# Nanobody design against a SKP1 component POZ domain-containing protein

The target was a SKP1 component POZ domain-containing protein from Mesangiospermae.

Target sequence: EAVVGGEKSNKMITLISSDGESFEATEEAAKMSVTIKHMIEDGCADDGIPLPNVPAKILSMVIEYCNKRRRGRRQ

Starting nanobody, numbered sequentially: QVQLVESGGGLVQAGDSLRLSCAASGLISRFNIMGWFRQAPGREREFVASIEWDGDTEYGTDSVKGRFAISRDNAKNTMYLQMNSLKPEDTAVYYCAAIDLYNSPTLQVYWGQGTQVTVSS

The predicted pose of the binder on its target:
């Protein structure tokens, strides 16, 4: 189908750490957080989701964790 | 509601070993990621090691990886850092951190208050 190529990539959500660094996560990975899931579902994610209590290193660790689990569920 | 309590720090000599513990209590019993950070005087807090619920680990530098071993006991909700061949540059306050992705109403990083490790030459 003409849109099959689009199905291989998830929508990307920008997350902004407390130190102001931007990270990209798939929508699926970001939704592992209940709060982020609600913001996405409410349409509040267009300009990036600020995470004022999460430093950049920890946010990178969270994103890698979520990406690894997402890959393990691709069947 | 969540408390992280570090223990096991102290004053030791270069070449000695120490084992740090971080016990978590409260309503959250399954942290997706736990980790250790450290901060030396006049320095920025730096990542030491992390461990996921399933046991997968990451270390901040090759020097740490060769000397330190992180582990966790999920039944006791406790994380450990075995520190071997300690050097004066390992002197710092060591902080544990815990991350819950599913149960917190916000993405929260929980921190302990720190335990001092001092390595004399």
């Amino acid at each position: 189908e003409a849109v099959v190529g689009g199905e291989k990539s998830n929508k990307m959500i920008t997350l902004i750490s407390s130190d102001g660094e931007s990270f990209e996560a798939t929508e699926e990975a970001a939704k592992m957080s209940v709060t982020i899931k609600h913001m996405i579902e409410d349409g509040c994610a267009d300009d990036g989701i600020p995470l004022p209590n999460v430093p950049a290193k920890i946010l990178s660790m969270v994103i890698e964790y979520c990406n690894k689990r997402r890959r393990g569920r691709r069947q | 509601q969540v408390q992280l309590v570090e223990s096991g720090g102290g004053l030791v000599q270069a070449g000695d070993s120490l084992r740090l513990s971080c016990a978590a209590s409260g309503l959250i019993s399954r942290f997706n990621i736990m980790g250790w950070f450290r901060q030396a005087p006049g320095r920025e807090r730096e990542f030491v090691a992390s461990i996921e619920w399933d046991g997968d680990t990451e270390y901040g530098t090759d020097s740490v990886k060769g000397r330190f071993a992180i582990s966790r006991d999920n039944a006791k909700n406790t994380m450990y850092l075995q520190m071997n061949s300690l050097k004066p540059e390992d002197t710092a306050v060591y902080y544990c951190a815990a991350i819950d992705l599913y149960n917190s109403p916000t993405l929260q990083v929980y921190w302990g208050q720190g335990t001092q490790v001092t390595v004399s030459s």

All structures and binding effects here, however plausible, were computed rather than measured.

## Round 1

The binder received p.Glu58Lys and p.Val109Thr. In CDR2, Glu58 had paired with target Lys57 but sat near the like-charged Glu64; in CDR3, Val109 had touched target Val54 and Ile58. The predicted effect was to improve binding, and this variant became the parent sequence.

Lys58 formed a salt bridge with target Glu64 and lay against Met61, while Thr109 hydrogen-bonded to the target's Asn53 backbone and still touched Ile58. Relieving repulsion and adding a polar anchor may both have helped.

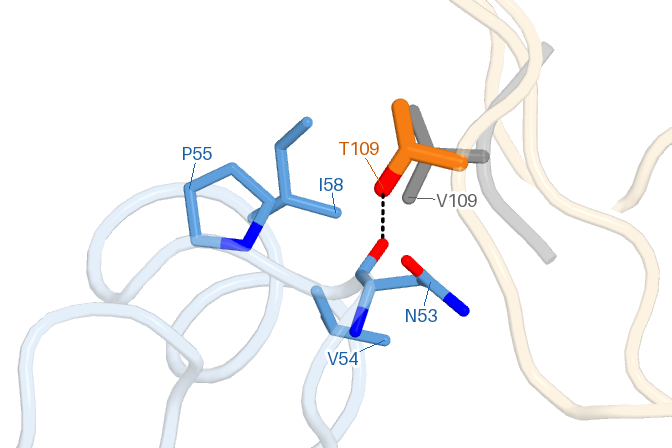
Close-up of p.Val109Thr near target Asn53, Val54 and Ile58, with the old side chain gray, the new one orange and the target blue. Dashes in these pictures mark polar contacts in a single prediction; some don't hold up in repeat predictions, and the text doesn't count them.

## Round 2

Next came p.Trp53Asp and p.Asp54Glu in CDR2 and p.Thr106Pro in CDR3. Neither CDR2 residue had held a steady contact, and Thr106 had grazed target Thr35. With these in place, the modelled binder outbound the parent sequence and replaced it.

Asp53 hydrogen-bonded to target Tyr65, and both Asp53 and Glu52 formed salt bridges with target Arg69, which Glu54 also touched. Pro106 remained peripheral. An acidic cluster probably suited this basic end of the target helix, though no mutation was tested alone.

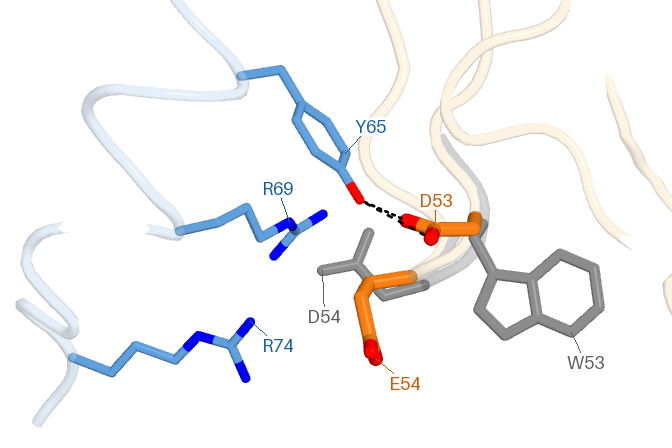
Mutations p.Trp53Asp and p.Asp54Glu with target Tyr65 and Arg69.

## Round 3

Mutations p.Ile33Ser and p.Asp56Leu replaced a CDR1 residue resting on target Met61, Val62 and Tyr65, and a CDR2 residue paired with target Lys68. So edited, the binder was expected to bind far less strongly, and the parent sequence stayed.

No reliable binding arrangement emerged. Removing a hydrophobic contact and a charge pair together was a likely cause.

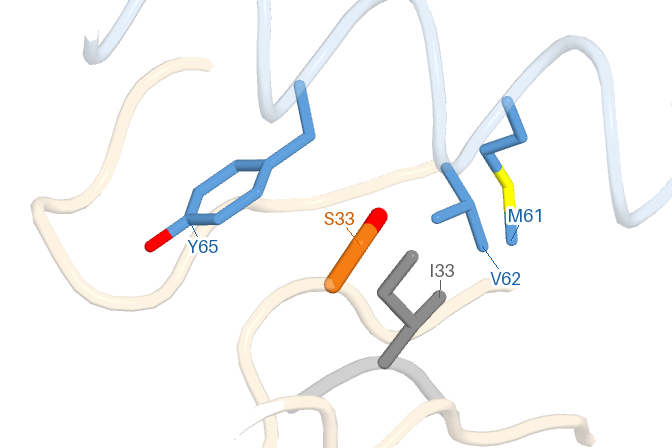
Mutation p.Ile33Ser with target Met61, Val62 and Tyr65.

## Round 4

This round combined p.Glu52Tyr, p.Leu101Phe and p.Pro105Leu. Glu52 had touched target Tyr65 and paired with Lys68 and Arg69. In CDR3, Leu101 had met target Ser33, Tyr65 and the Val34 backbone, while Pro105 had skimmed Thr35. The combination reduced predicted binding and was dropped.

Phe101 reached a broad patch including target Met32, Ile36 and Val62, Leu105 met Val34 and Thr35, and Tyr52 hydrogen-bonded to the Met61 backbone. The added packing apparently could not offset the lost salt bridges.

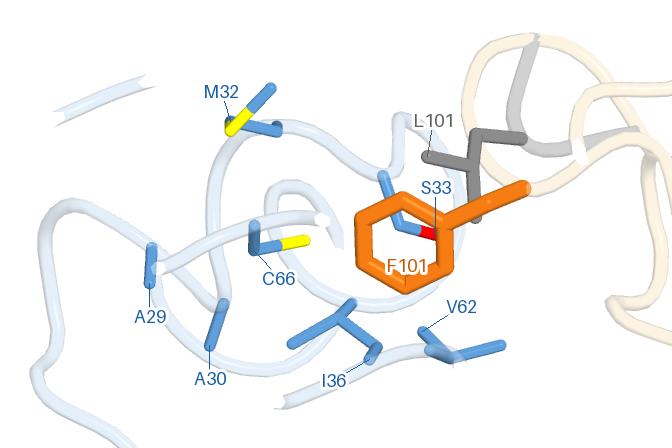
Mutation p.Leu101Phe with target Met32, Ser33, Ile36, Val62 and Cys66.

## Round 5

The mutations were p.Glu54Tyr, p.Lys58Ser and p.Gln108Ser, whose original residues had contacted target Arg69, Met61 and Glu64, and Asn53, respectively. The variant was predicted to fall far short of the parent sequence, which was kept.

Tyr54 lay against target Tyr65 and Arg69, but neither serine held a contact, and binder Glu52 and Asp53 lost their bridges to Arg69. Weaker charge pairing probably contributed.

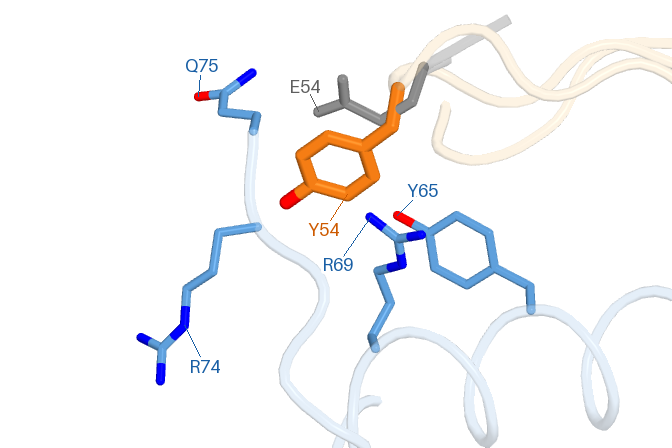
Mutation p.Glu54Tyr with target Tyr65 and Arg69.

## Round 6

Here p.Asn32Val and p.Ser50Val accompanied p.Thr109Ile. Asn32 in CDR1 had hydrogen-bonded to target Tyr65, Ser50 in CDR2 had touched Met61, and Thr109 had bonded to the Asn53 backbone. The edited binder was computed to bind much more weakly and was discarded.

All three replacements still touched the target, but the hydrogen bonds at positions 32 and 109 vanished. Hydrophobic contact seemed a poor substitute.

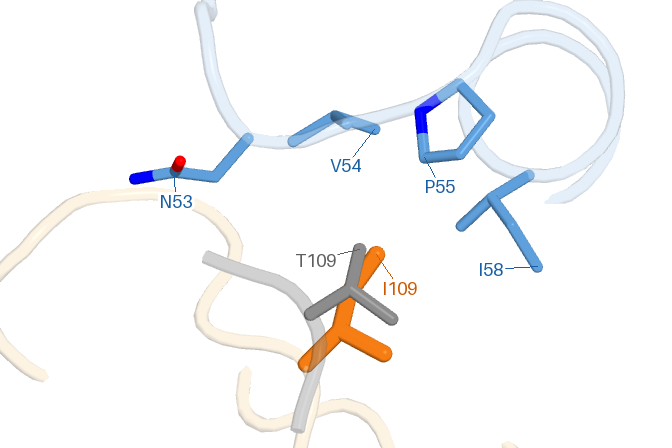
Mutation p.Thr109Ile with target Asn53, Val54 and Ile58.

## Round 7

Mutations p.Glu52Arg and p.Thr109Gly altered the partner of target Lys68 and Arg69 and the anchor on target Asn53. Their predicted effect was a steep drop in binding, so the parent sequence stood.

The model could not place the binder with confidence. Arginine would plausibly be repelled by the basic pair, and glycine offered no side chain to hold the target.

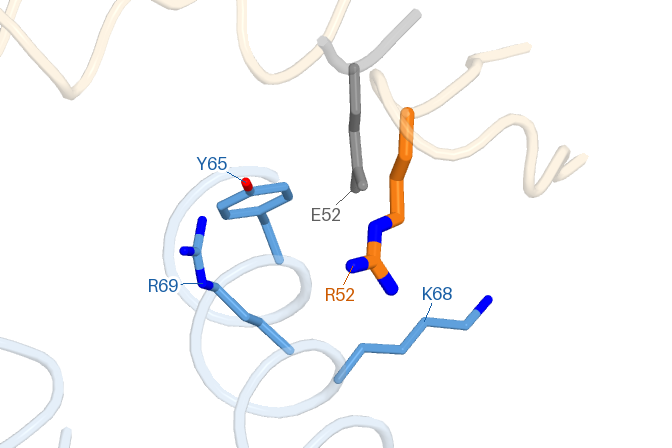
Mutation p.Glu52Arg with target Tyr65, Lys68 and Arg69.

## Round 8

CDR3 received p.Leu101Val and p.Ser104Gly. Leu101 had contacted target Ser33, Val34 and Tyr65; Ser104 had brushed Thr35. With both in place, the modelled binder underperformed the parent sequence and was set aside.

Val101 touched only target Val62, losing the backbone bond to Val34, while Gly104 stayed marginal. A shorter, branched side chain may have seated the loop less well.

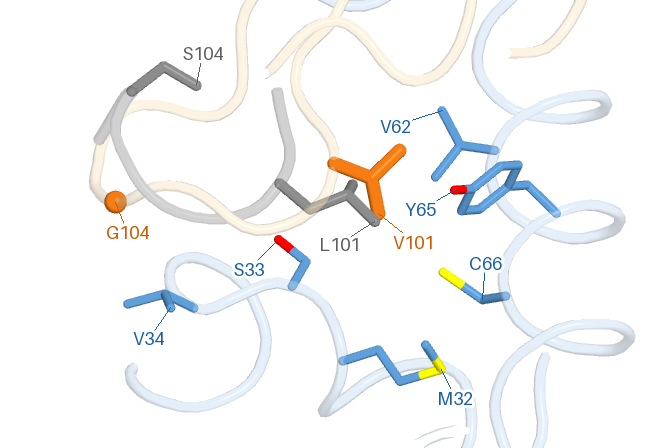
Mutations p.Leu101Val and p.Ser104Gly with target Ser33, Val34, Val62 and Tyr65.

## Round 9

This variant carried p.Asn32Tyr, p.Glu52Val and p.Leu101Val. All three original residues had touched target Tyr65, and Glu52 had also bridged to Lys68 and Arg69. It was expected to bind far less strongly and was not kept.

Tyr32 held no contact, Val52 retained only target Tyr65, and Val101 met Ser33 and Val62. Binder Asp53 also left Tyr65. The larger decline than in round 8 suggested an added cost at position 32 or 52.

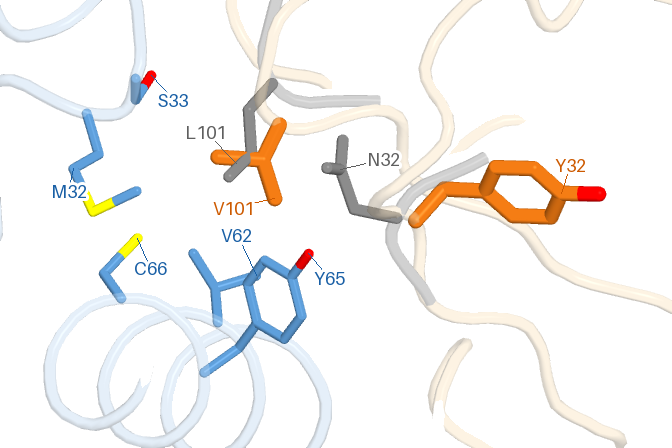
Mutations p.Leu101Val and p.Asn32Tyr with target Ser33, Val62 and Tyr65.

## Round 10

Mutation p.Glu52Asp shortened the partner of target Lys68 and Arg69, and p.Gln108Pro replaced a CDR3 contact with target Asn53. Together they sharply reduced predicted binding, leaving the parent sequence in place.

Asp52 reached Lys68 but not Arg69. Pro108 made no contact, and backbone bonds from binder Leu101 and Thr109 disappeared. Shorter reach, a distorted CDR3 or both could have been responsible.

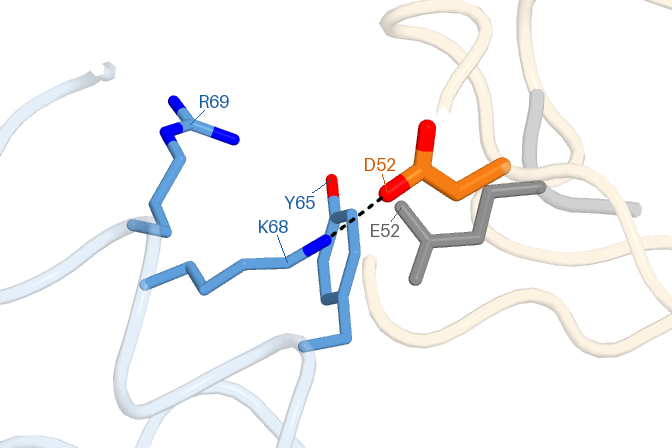
Mutation p.Glu52Asp with target Tyr65, Lys68 and Arg69.

## Round 11

Mutations p.Glu52Met and p.Glu54Gln neutralized two acids facing target Arg69, while p.Leu107Ile changed a CDR3 residue touching target Thr35, Leu51 and Val54. The variant trailed the parent sequence badly in predicted binding and was dropped.

Met52 lay along target Glu64, Tyr65 and Lys68 without salt bridges, Gln54 scarcely reached Arg69, and Ile107 shifted to Val62. Both charge and shape matching probably suffered.

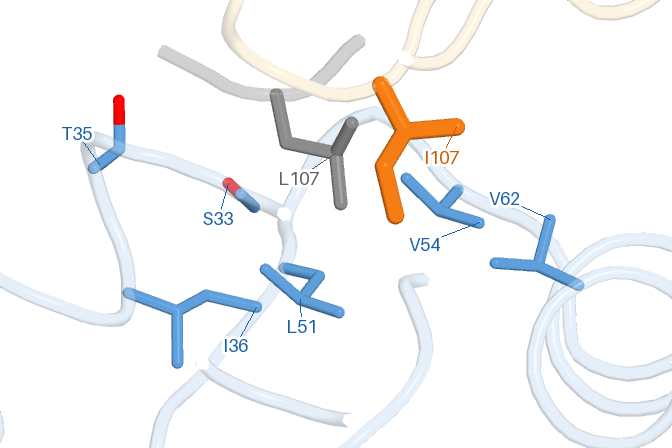
Mutation p.Leu107Ile with target Thr35, Leu51, Val54 and Val62.

## Round 12

This round introduced p.Asp53Ala, p.Tyr102Met and p.Thr109Ile. Asp53 had engaged target Tyr65 and Arg69, Tyr102 in CDR3 had grazed Met32 and Val34, and Thr109 had bonded to Asn53. Predicted binding was much weaker, so the parent sequence remained.

Ala53 lost contact, Met102 stayed peripheral, and Ile109 touched only target Ile58. Binder Glu54 picked up a hydrogen bond to Tyr65, apparently too little to replace two polar anchors.

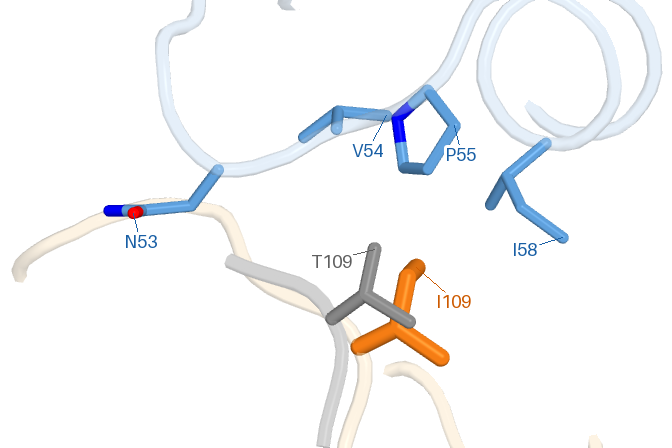
Mutation p.Thr109Ile with target Asn53, Val54 and Ile58.

## Round 13

Mutations p.Tyr102Phe and p.Thr109Tyr changed a marginal neighbor of target Met32 and Val34, and the contact with target Asn53 and Ile58. They lowered computed binding greatly and were not retained.

Phe102 grazed target Tyr65. Tyr109 kept a hydrogen bond to Asn53 and spread over Val54, Pro55 and Ile58, but lost the backbone-to-backbone bond. Binder Ile33, Ser50 and Ile99 each lost a contact, so the bulkier ring may have shifted the binder.

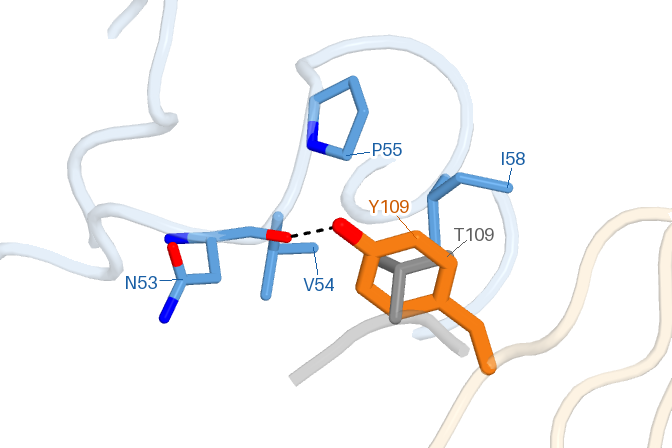
Mutation p.Thr109Tyr with target Asn53, Val54, Pro55 and Ile58.

## Round 14

The binder received p.Asn32Tyr, p.Ser104Asn and p.Pro105Thr. Asn32 had hydrogen-bonded to target Tyr65, and the other two had skimmed Thr35. In the model it bound far less well than the parent sequence, which was kept.

Tyr32 touched target Tyr65 without bonding, Asn104 grazed Val34, and Thr105 held no contact. Binder Leu101 lost its backbone bond, perhaps because removing proline loosened CDR3.

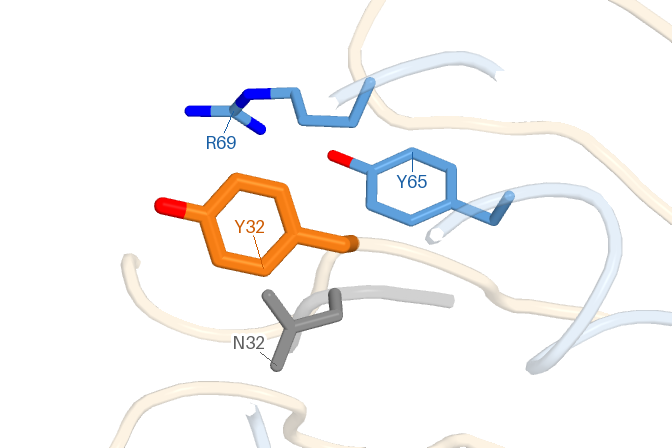
Mutation p.Asn32Tyr with target Tyr65 and Arg69.

## Round 15

Here p.Tyr102Trp was paired with p.Thr109Ile. Tyr102 had brushed target Met32 and Val34, and Thr109 had held Asn53 and Ile58. The variant was expected to bind much less strongly and was discarded.

Trp102 settled against target Met32 and Ile109 against Val54 and Ile58, but the Asn53 bonds disappeared. Their loss in every Ile109 variant suggested that they mattered, although this mutation was never isolated.

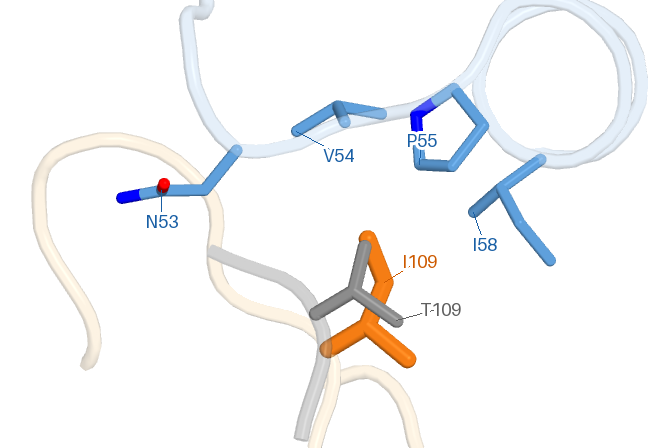
Mutation p.Thr109Ile with target Asn53, Val54 and Ile58.

## Round 16

This round combined p.Asp53Trp, p.Ala97Val and p.Leu107Val. Asp53 had engaged target Tyr65 and Arg69, Ala97 in CDR3 had grazed Ile58, and Leu107 had touched Thr35, Leu51 and Val54. Predicted binding fell steeply, and the parent sequence stayed.

Trp53 made no steady contact, as in the starting design, and Val97 remained marginal. Val107 touched target Val54 and Val62 but lost Thr35 and Leu51, suggesting that leucine's shape fitted better.

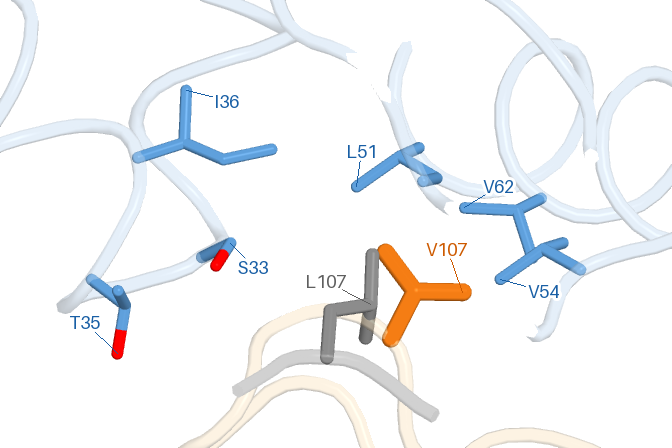
Mutation p.Leu107Val with target Thr35, Leu51, Val54 and Val62.

## Round 17

The mutations were p.Asp56Ser, p.Lys58Gln and p.Leu101Thr. Asp56 and Lys58 had paired with target Lys68 and Glu64, respectively, and Leu101 had contacted Ser33, Val34 and Tyr65. The modelled binder fell well below the parent sequence and was not kept.

Ser56 scarcely reached Lys68, Gln58 only hydrogen-bonded to Glu64, and Thr101 lost Tyr65. Neutral polar groups seemed unable to replace the salt bridges.

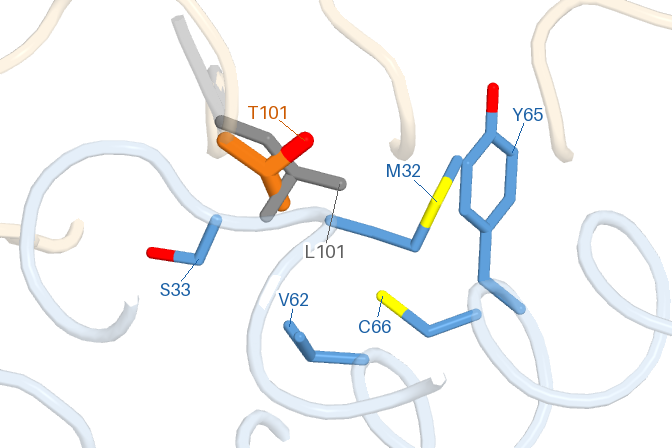
Mutation p.Leu101Thr with target Ser33, Val62 and Tyr65.

## Best design

The round 2 variant was best overall, carrying p.Trp53Asp, p.Asp54Glu, p.Glu58Lys, p.Thr106Pro and p.Val109Thr. Its predicted binding was far better than the starting design's, with moderate confidence in the interface.

Final sequence: QVQLVESGGGLVQAGDSLRLSCAASGLISRFNIMGWFRQAPGREREFVASIEDEGDTKYGTDSVKGRFAISRDNAKNTMYLQMNSLKPEDTAVYYCAAIDLYNSPPLQTYWGQGTQVTVSS

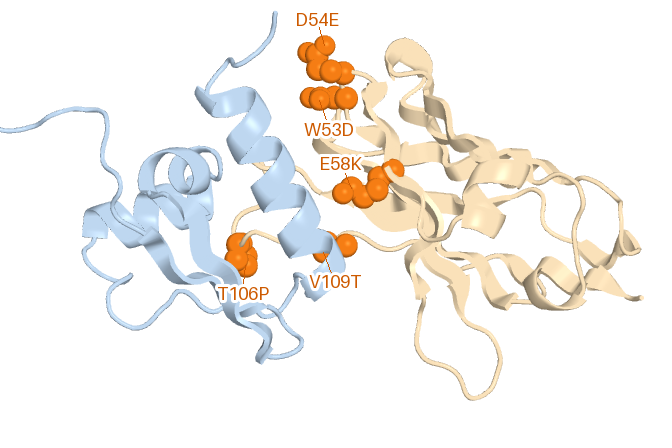
The final complex, with the target pale blue, the binder pale orange and side chains differing from the start as orange spheres.

## What the predictions favored

Mutations always came in groups, so these preferences were inferred. The predictions favored matched charges in CDR2: acidic Glu52, Asp53, Glu54 and Asp56 facing target Lys68 and Arg69, and basic Lys58 facing target Glu64. Target Tyr65 took hydrogen bonds from binder Asn32 and Asp53.

The target's hydrophobic Val54, Ile58, Met61 and Val62 were covered by binder Ile33, Phe37, Phe47, Ile99, Leu107 and Trp111. In CDR3, leucines at 101 and 107 combined packing with backbone bonds to target Val34 and Thr35, while small, polar Thr109 held the Asn53 backbone.

The predictions argued against neutralizing or reversing the CDR2 charges, putting shorter or beta-branched residues in place of those leucines, and trading hydrogen bonds at binder positions 32 and 109 for hydrophobic bulk.